A tryptophan on a helix of the target, a bacterial DUF4258 domain-containing protein, is the most distinctive residue of this site. Glutamates follow it in the helix, and a nearby loop mixes aspartates with hydrophobic side chains. The binder is an antibody Fv.

Target: MQKPVKPAAAAVRPAKTDKPPQPWKPADATDRIRKMARGDFDLLSGLHWEEQLEARNLIVGDLLYLLKNGFVYEPGVKSTRPHLYKYEMEYTTPNSHGRTVRVVLIPCASANTIKIVTIMWRDEAVISGSRR

Starting design: VH: EVQLQESGPSLVKPSQTLSLTCSVTGDSITSGYWSWIRKFPGNKLEYMGYISYDGSTYYHPSLKSRISITRDTSKNQHYLQLSSVTTEDTATYYCANTPAGYWGEGTLVTVSA VL: DIVLTQSPATLSVTPGDSVSLSCRASQSIYFWVHWYQQKSHESPRLLIKYLIQLKSGIPSRFSGSGSGTDFTLSINSVETEDFGMYFCQQTKSFPFTFGGGTKLEIK

Predicted starting complex, target first:
């Protein structure tokens, strides 16, 4: 019976990091995330971001549209996962009625996955520090 | 293009361990998610479990005591072991990377005394 | 476990007809629903994921819709190559589960 490679040894081998490695510059992140979203990527289930869509009268089509057509303007920020970074991607979507949607996401090109962290209005960031 | 091929015995006796190999070409099994799915007579599909790119495994709870999914990254293969089989384990077994839409051809395994 | 119930079990149509195949979930799965086609002697083929996203290479006559617990696969103007089994799958909660399938057959 064959067993998997020990996690510690497998976890430290950089051969399976993204190519090129993250962080990507904003323009490069824009292009790479869009390319992933137009292909056969896997959208990872997260905690409660489905509810964040519904609360804003947005549907999964708005998220998918943003991933295909949106823009990253700011440098990526380290995530808790080694070699992976969080990016803010923004755009208006079919159901946003001209309001800009912001999605915080963690792409992983080597796994062909995009994890959604937060879905919000861009202008919500103004009030985020006041609440609980 | 990515290709997956199952191999292993087509006939297994009750109480034995079913062992299958999935050979992957065209992509590395250290990228993505690699799963075993079976189709019973009567067209019922069951997602048995998967091994993630980092080696972590996830198993259907009803199979947890009997199933093992492992890999050999140097051979670009992943494996299914299902112990203590019964005739109810008779099915066509597929290896797959379902998010990417890659499936093997499937292999029929019959469990019979 | 989340149960997916597909209906009808069999749907008989003539090429050129437009059809809808139903999948109902035992609890909300939001948009974590995926659709597969399986023809005789072939492996399952992914058609649509995340409720609405057509996989690369799948004809645009296939589309998905629905929400919450009620989902539909639509085929606009069925072609002869579309006959076979269709399955829905949920990935909201592990264990992931499949529906029992709908057989699309020629009338």
């Amino acid at each position: 019976m064959q067993k998997p490679v020990k996690p510690a040894a497998a976890a430290v081998r950089p051969a399976k990091t993204d190519k090129p490695p993250q962080p990507w510059k904003p323009a490069d992140a824009t292009d790479r995330i869009r390319k992933m979203a137009r292909g056969d990527f896997d959208l990872l289930s997260g905690l409660h971001w489905e509810e964040q869509l519904e609360a804003r009268n947005l549907i999964v089509g708005d998220l998918l549209y943003l991933l295909k057509n949106g823009f990253v303007y700011e440098p990526g920020v380290k995530s808790t996962r080694p070699h992976l970074y969080k990016y803010e991607m923004e755009y208006t979507t079919p159901n946003s009625h001209g309001r800009t949607v912001r999605v915080v996401l963690i792409p992983c090109a080597s796994a062909n996955t995009i994890k959604i962290v937060t879905i919000m209005w861009r202008d919500e960031a103004v009030i985020s520090g006041s609440r609980r | 293009e990515v290709q997956l091929q199952e191999s292993g015995p087509s006939l297994v006796k009750p109480s034995q361990t079913l062992s299958l190999t999935c050979s992957v070409t065209g992509d590395s099994i250290t990228s993505g998610y690699w799963s075993w799915i079976r189709k019973f007579p009567g067209n019922k599909l069951e997602y048995m479990g998967y091994i993630s790119y980092d080696g972590s495994t996830y198993y259907h709870p009803s199979l947890k005591s009997r199933i093992s999914i492992t890999r050999d990254t140097s051979k670009n293969q992943h494996y299914l072991q299902l112990s203590s089989v019964t005739t109810e384990d008779t099915a066509t077994y597929y290896c797959a990377n379902t998010p990417a839409g890659y499936w093997g051809e499937g292999t029929l395994v019959t469990v019979s005394a | 476990d989340i149960v997916l119930t597909q209906s009808p079990a069999t749907l008989s149509v003539t090429p050129g007809d437009s059809v809808s195949l139903s999948c109902r979930a035992s609890q909300s799965i939001y948009f974590w629903v995926h659709w597969y086609q399986q023809k005789s002697h072939e492996s399952p083929r992914l058609l649509i994921k995340y409720l609405i996203q057509l996989k690369s290479g799948i004809p645009s006559r296939f589309s998905g819709s629905g929400s919450g617990t009620d989902f539909t696969l639509s085929i606009n103007s069925v072609e002869t190559e579309d006959f076979g089994m269709y399955f829905c799958q949920q990935t909201k909660s592990f264990p992931f589960t499949f529906g029992g399938g709908t057989k699309l057959e020629i009338k």

Binder residues are marked HC (heavy chain) or LC (light chain) and numbered sequentially along each chain; unmarked residues are the target's. At the start, LC F31 and LC W32 lie against that tryptophan, W49. LC CDR2 reaches the D40 to L43 loop, V60 and L64, while the HC meets S110, A111, T113, R81 and D42. All structures here come from models, and every effect on binding is computed from them rather than measured.

## Candidate 1: HC T98R

HC T98R makes computed binding go up and becomes the reference. The threonine in CDR3 has no lasting contact with the target. Arginine reaches D40, F41 and D42, forming salt bridges with the aspartates and a hydrogen bond to the A111 backbone. The Fv repositions, and LC K49 also pairs with these aspartates, though LC Y50 loses its hydrogen bond to D42. Positive charge appears to suit this acidic loop.

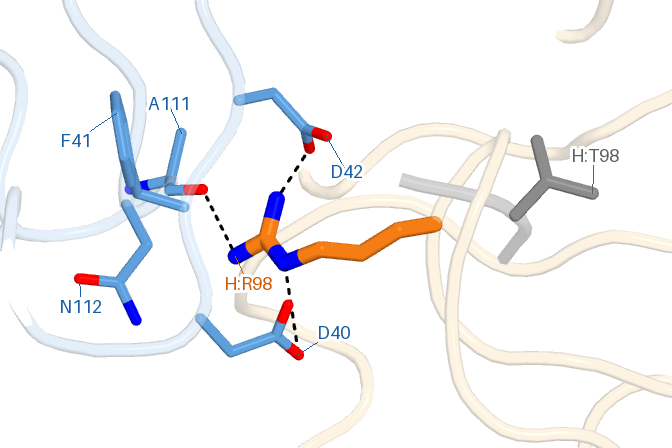
HC T98R with target D40, F41, D42 and A111, showing the old side chain in gray, the new one in orange and target residues in blue. Here and below, any dashes link polar atoms that lie close in one sampled model; some don't hold up in repeat predictions, and the text doesn't count them.

## Candidate 2: LC F31Y+W32F

LC F31Y+W32F is a poorer predicted binder than the reference and is dropped. Both CDR1 positions still meet W49 and E50 in a shifted complex, and the tyrosine also reaches L53. Phenylalanine, however, lacks the indole NH with which LC W32 hydrogen-bonds to E50. Either that loss or the added hydroxyl could be responsible.

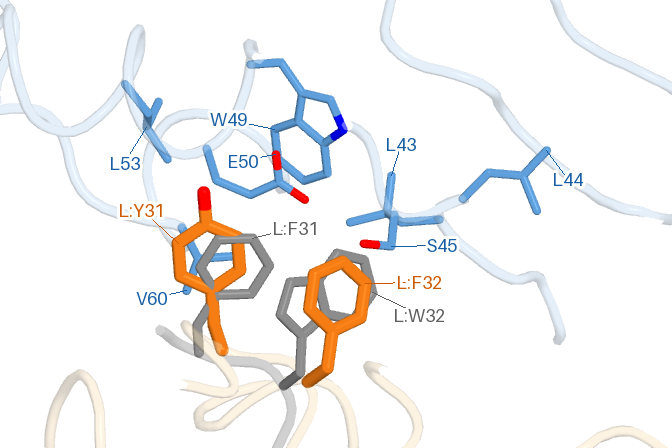
LC F31Y+W32F with target L43, S45, W49, E50, L53 and V60.

## Candidate 3: LC F31Q

With LC F31Q, computed binding goes down sharply, so phenylalanine stays. Its ring rests against W49, E50 and V60, a largely hydrophobic patch that a flexible, polar glutamine probably covers poorly. The new complex cannot be modelled reliably, leaving the glutamine's contacts unknown.

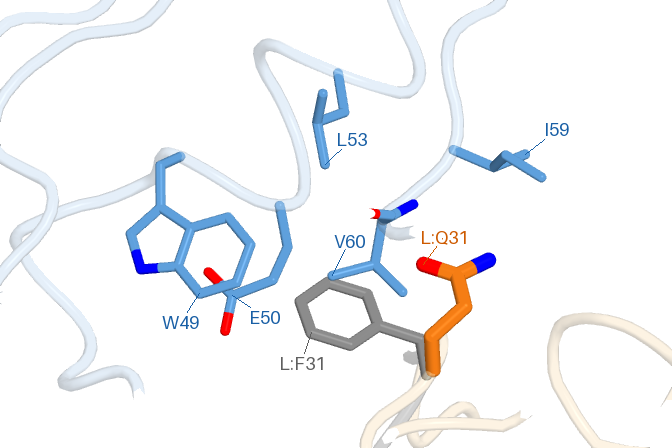
LC F31Q with target W49, E50, L53, I59 and V60.

## Candidate 4: LC F31Y

LC F31Y alone is predicted to bind far more weakly and is set aside. Again the model gives no dependable placement. Tyrosine adds only a hydroxyl, suggesting that the patch at W49 and V60 disfavors polar groups even on an aromatic ring. The same change costs less in candidate 2, perhaps because the smaller LC F32 leaves room to adjust.

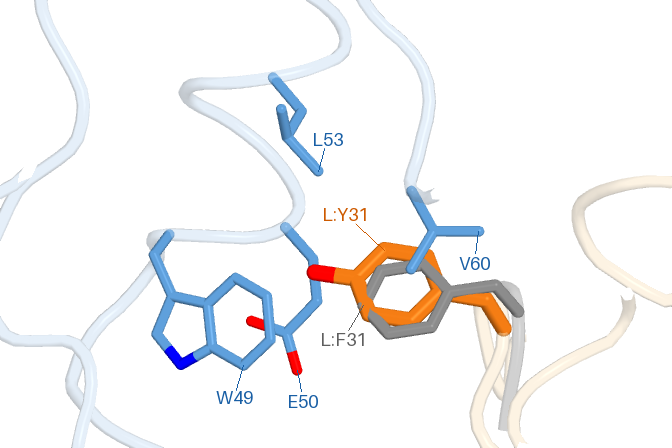
LC F31Y with target W49, E50, L53 and V60.

## Candidate 5: HC G32S

HC G32S leaves computed binding about level, and the reference stands. The CDR1 glycine only grazes S110 and A111, and serine finds no consistent partner. The Fv moves and LC W32 picks up S45, but the added hydroxyl seems to have nothing to do.

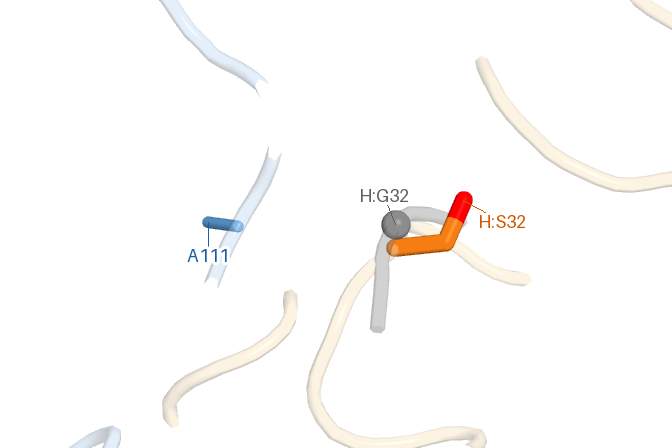
HC G32S beside target A111.

## Candidate 6: HC R98H

HC R98H is a far poorer predicted binder, so arginine is kept. Histidine merely brushes D42, giving up the salt bridges to D40 and D42 and the hydrogen bond to the A111 backbone. LC K49 also loses its bridge to D42 as the complex rearranges. Like the original threonine, the mostly neutral histidine probably lacks the reach and charge for this loop.

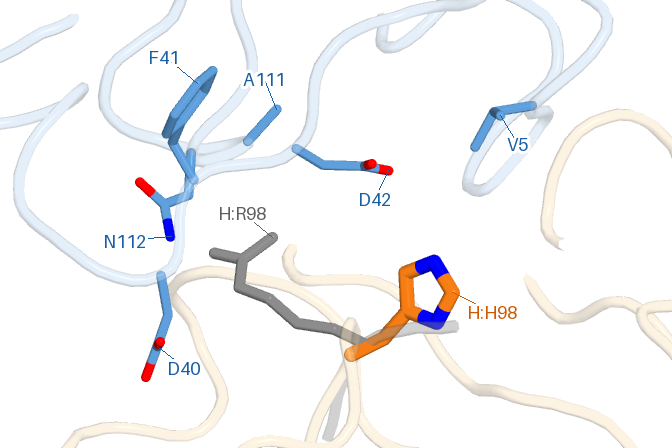
HC R98H with target D40, F41, D42, A111 and N112.

## Candidate 7: HC P99S

HC P99S is predicted to bind more tightly and becomes the reference. Proline makes only glancing contact with D42, whereas serine hydrogen-bonds to it and lies against F41. The interface resettles: HC R98 sits less closely against D40 and F41, while HC A100 meets D40 and LC K55 forms a salt bridge with it. Both the hydroxyl and a less constrained CDR3 backbone may contribute.

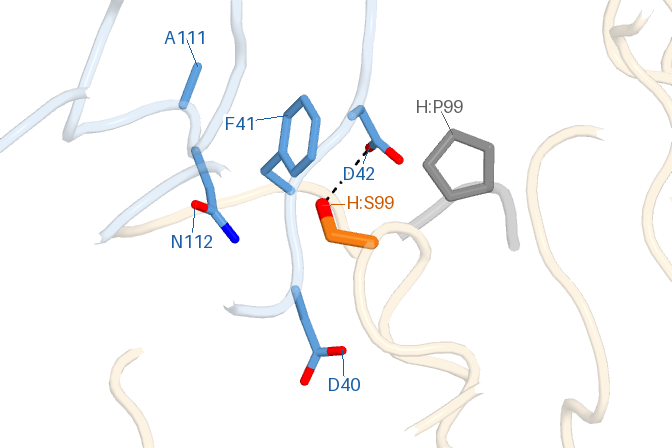
HC P99S near target D40, F41 and D42, with the old binder overlaid on the new pose.

## Candidate 8: LC Q53E

After LC Q53E, computed binding is essentially unchanged, and glutamine stays. Either side chain at this CDR2 position touches L64, and glutamate adds a salt bridge to K68. That pair may be offset by the cost of desolvating its charges, or by HC contacts lost at S110, A111 and F41.

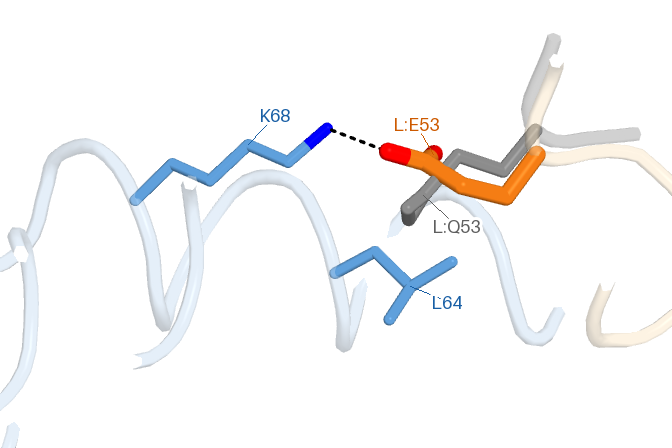
LC Q53E with target L64 and K68.

## Candidate 9: LC Y50F

Computed binding goes down with LC Y50F, which is not kept. The CDR2 tyrosine contacts L43 and L64 and hydrogen-bonds to the L43 backbone. Phenylalanine lies along F41, D42 and L43 without that bond. The hydroxyl probably helps fix the ring against the loop, although several HC contacts change too.

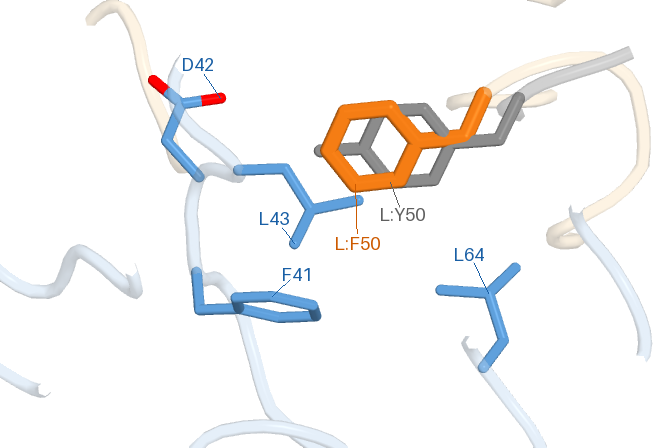
LC Y50F with target F41, D42, L43 and L64.

## Candidate 10: LC F31Y

LC F31Y, now on the reference carrying HC S99, is again a far poorer predicted binder and is discarded. This time tyrosine is placed against W49, E50 and V60, just as phenylalanine is, and only the contact of HC Y53 with S110 disappears. The contacts do not explain so large a drop; burying an unpaired hydroxyl is a plausible cause.

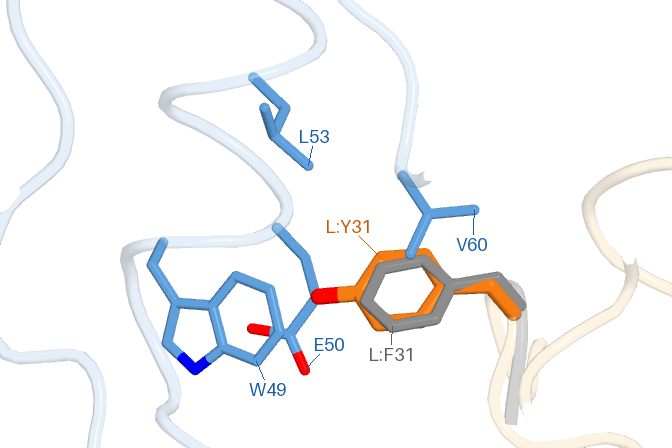
LC F31Y among target W49, E50, L53 and V60.

## Candidate 11: HC Y53R

HC Y53R is predicted to bind more weakly, so tyrosine remains. Its ring, in CDR2, covers S110 and A111. Arginine instead hydrogen-bonds to the K16 backbone and comes close to the positive R81. The Fv shifts, and HC G32 loses its backbone hydrogen bond with S110. Charge repulsion and lost ring contact likely both count.

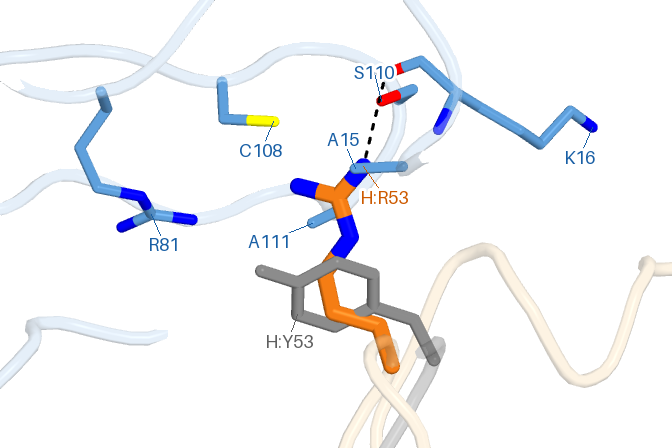
HC Y53R near target K16, R81, S110 and A111, with the old binder overlaid on the new pose.

## Candidate 12: HC S99G

HC S99G sends computed binding down and is dropped. Without a side chain, the position loses its contact with F41 and its hydrogen bond to D42. Nearby, HC A100 and LC K55 let go of D40, though LC K49 gains a bridge to it. Since serine outperforms both glycine and proline, backbone freedom alone seems unlikely to explain its advantage.

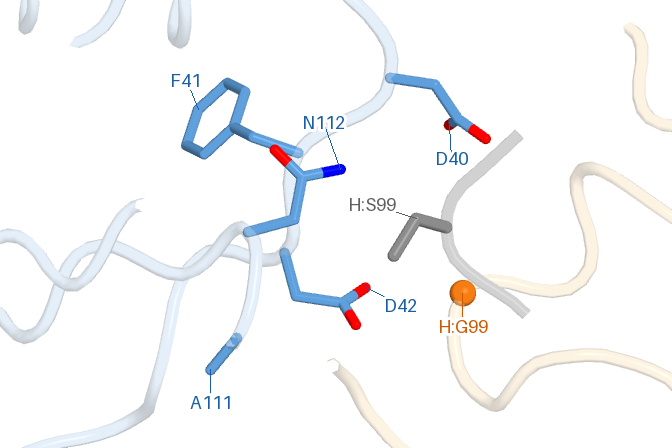
HC S99G with target D40, F41, D42, A111 and N112.

## Candidate 13: HC Y50W

HC Y50W is a better predicted binder and takes over as the reference. Neither ring at this CDR2 position keeps contact with the target, so direct contacts do not explain the gain. Elsewhere, HC S99 switches its hydrogen bond from D42 to N112, LC Y50 meets D42, LC Q53 hydrogen-bonds to K68, and HC Y33 leaves T113. The larger ring may act by adjusting neighboring binder loops.

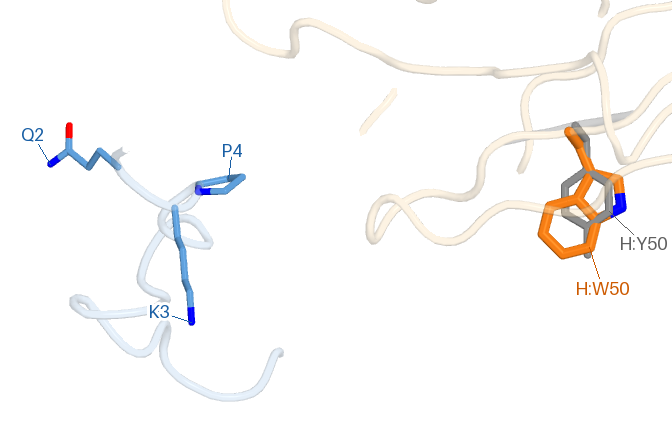
HC Y50W with target Q2, K3 and P4.

## Candidate 14: HC Y33F + LC Q53E

HC Y33F + LC Q53E makes no clear difference to computed binding, and neither change is kept. The HC CDR1 ring moves from A111 to T113, while the LC glutamate stays on L64 and replaces the hydrogen bond to K68 with a salt bridge. As in candidate 8, that charge pair brings no evident benefit, although here the changes could mask each other.

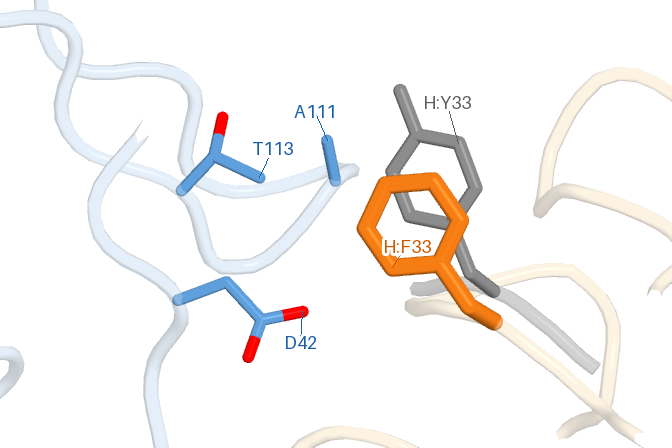
HC Y33F with target D42, A111 and T113.

## Candidate 15: HC A100S + LC K92R

With HC A100S + LC K92R, computed binding goes up, and both CDR3 changes are carried forward. Serine touches D40 as alanine does. Arginine keeps the lysine's salt bridge to E50 and the hydrogen bond from its backbone to S45, but loses the side-chain bond to S45. These contacts do not account for the improvement, and neither change can be credited alone.

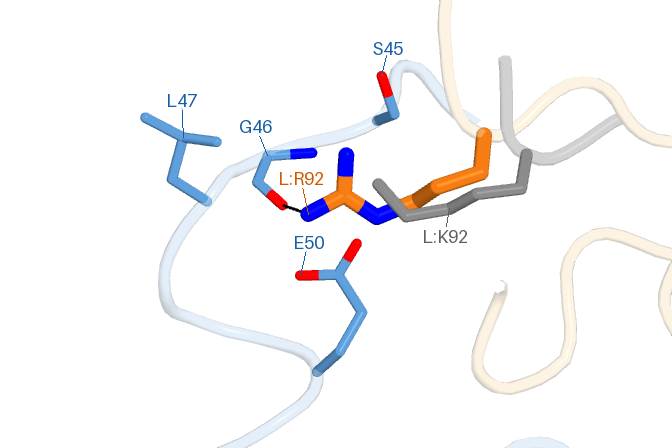
LC K92R with target S45, G46, L47 and E50.

## The resulting design

Candidate 15 is the best overall. It carries HC Y50W+T98R+P99S+A100S and LC K92R, has a confidently modelled interface, and is predicted to bind far more tightly than the start.

Final design: VH: EVQLQESGPSLVKPSQTLSLTCSVTGDSITSGYWSWIRKFPGNKLEYMGWISYDGSTYYHPSLKSRISITRDTSKNQHYLQLSSVTTEDTATYYCANRSSGYWGEGTLVTVSA VL: DIVLTQSPATLSVTPGDSVSLSCRASQSIYFWVHWYQQKSHESPRLLIKYLIQLKSGIPSRFSGSGSGTDFTLSINSVETEDFGMYFCQQTRSFPFTFGGGTKLEIK

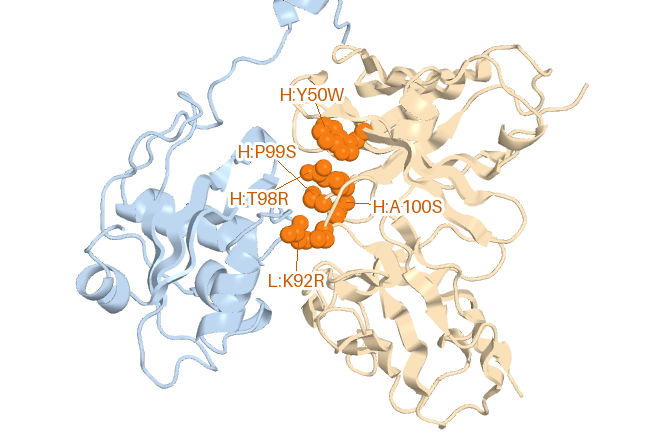
The whole final complex, with the target in pale blue, the binder in pale orange and side chains that differ from the start as orange spheres.

## What the target favors

Around W49 and V60, the predictions favor a nonpolar ring, phenylalanine, at LC 31. Beside it, LC W32 hydrogen-bonds to E50 and LC R92 forms a salt bridge with it, though neither position is tested alone.

At the acidic loop, they favor the long, positive arginine at HC 98, a small hydrogen-bonding serine at HC 99, and tyrosine at LC 50 for the L43 backbone. LC K49 and LC K55 supply further charge opposite D42 and D40. Tyrosine suits HC 53 over S110 and A111, and tryptophan is favored at HC 50, apparently indirectly.

The largest predicted losses come from tyrosine or glutamine alone at LC 31 and histidine at HC 98. The predictions also argue against arginine at HC 53 near R81, glycine at HC 99 and removing the LC Y50 hydroxyl. Serine at HC 32 and glutamate at LC 53 offer no computed gain.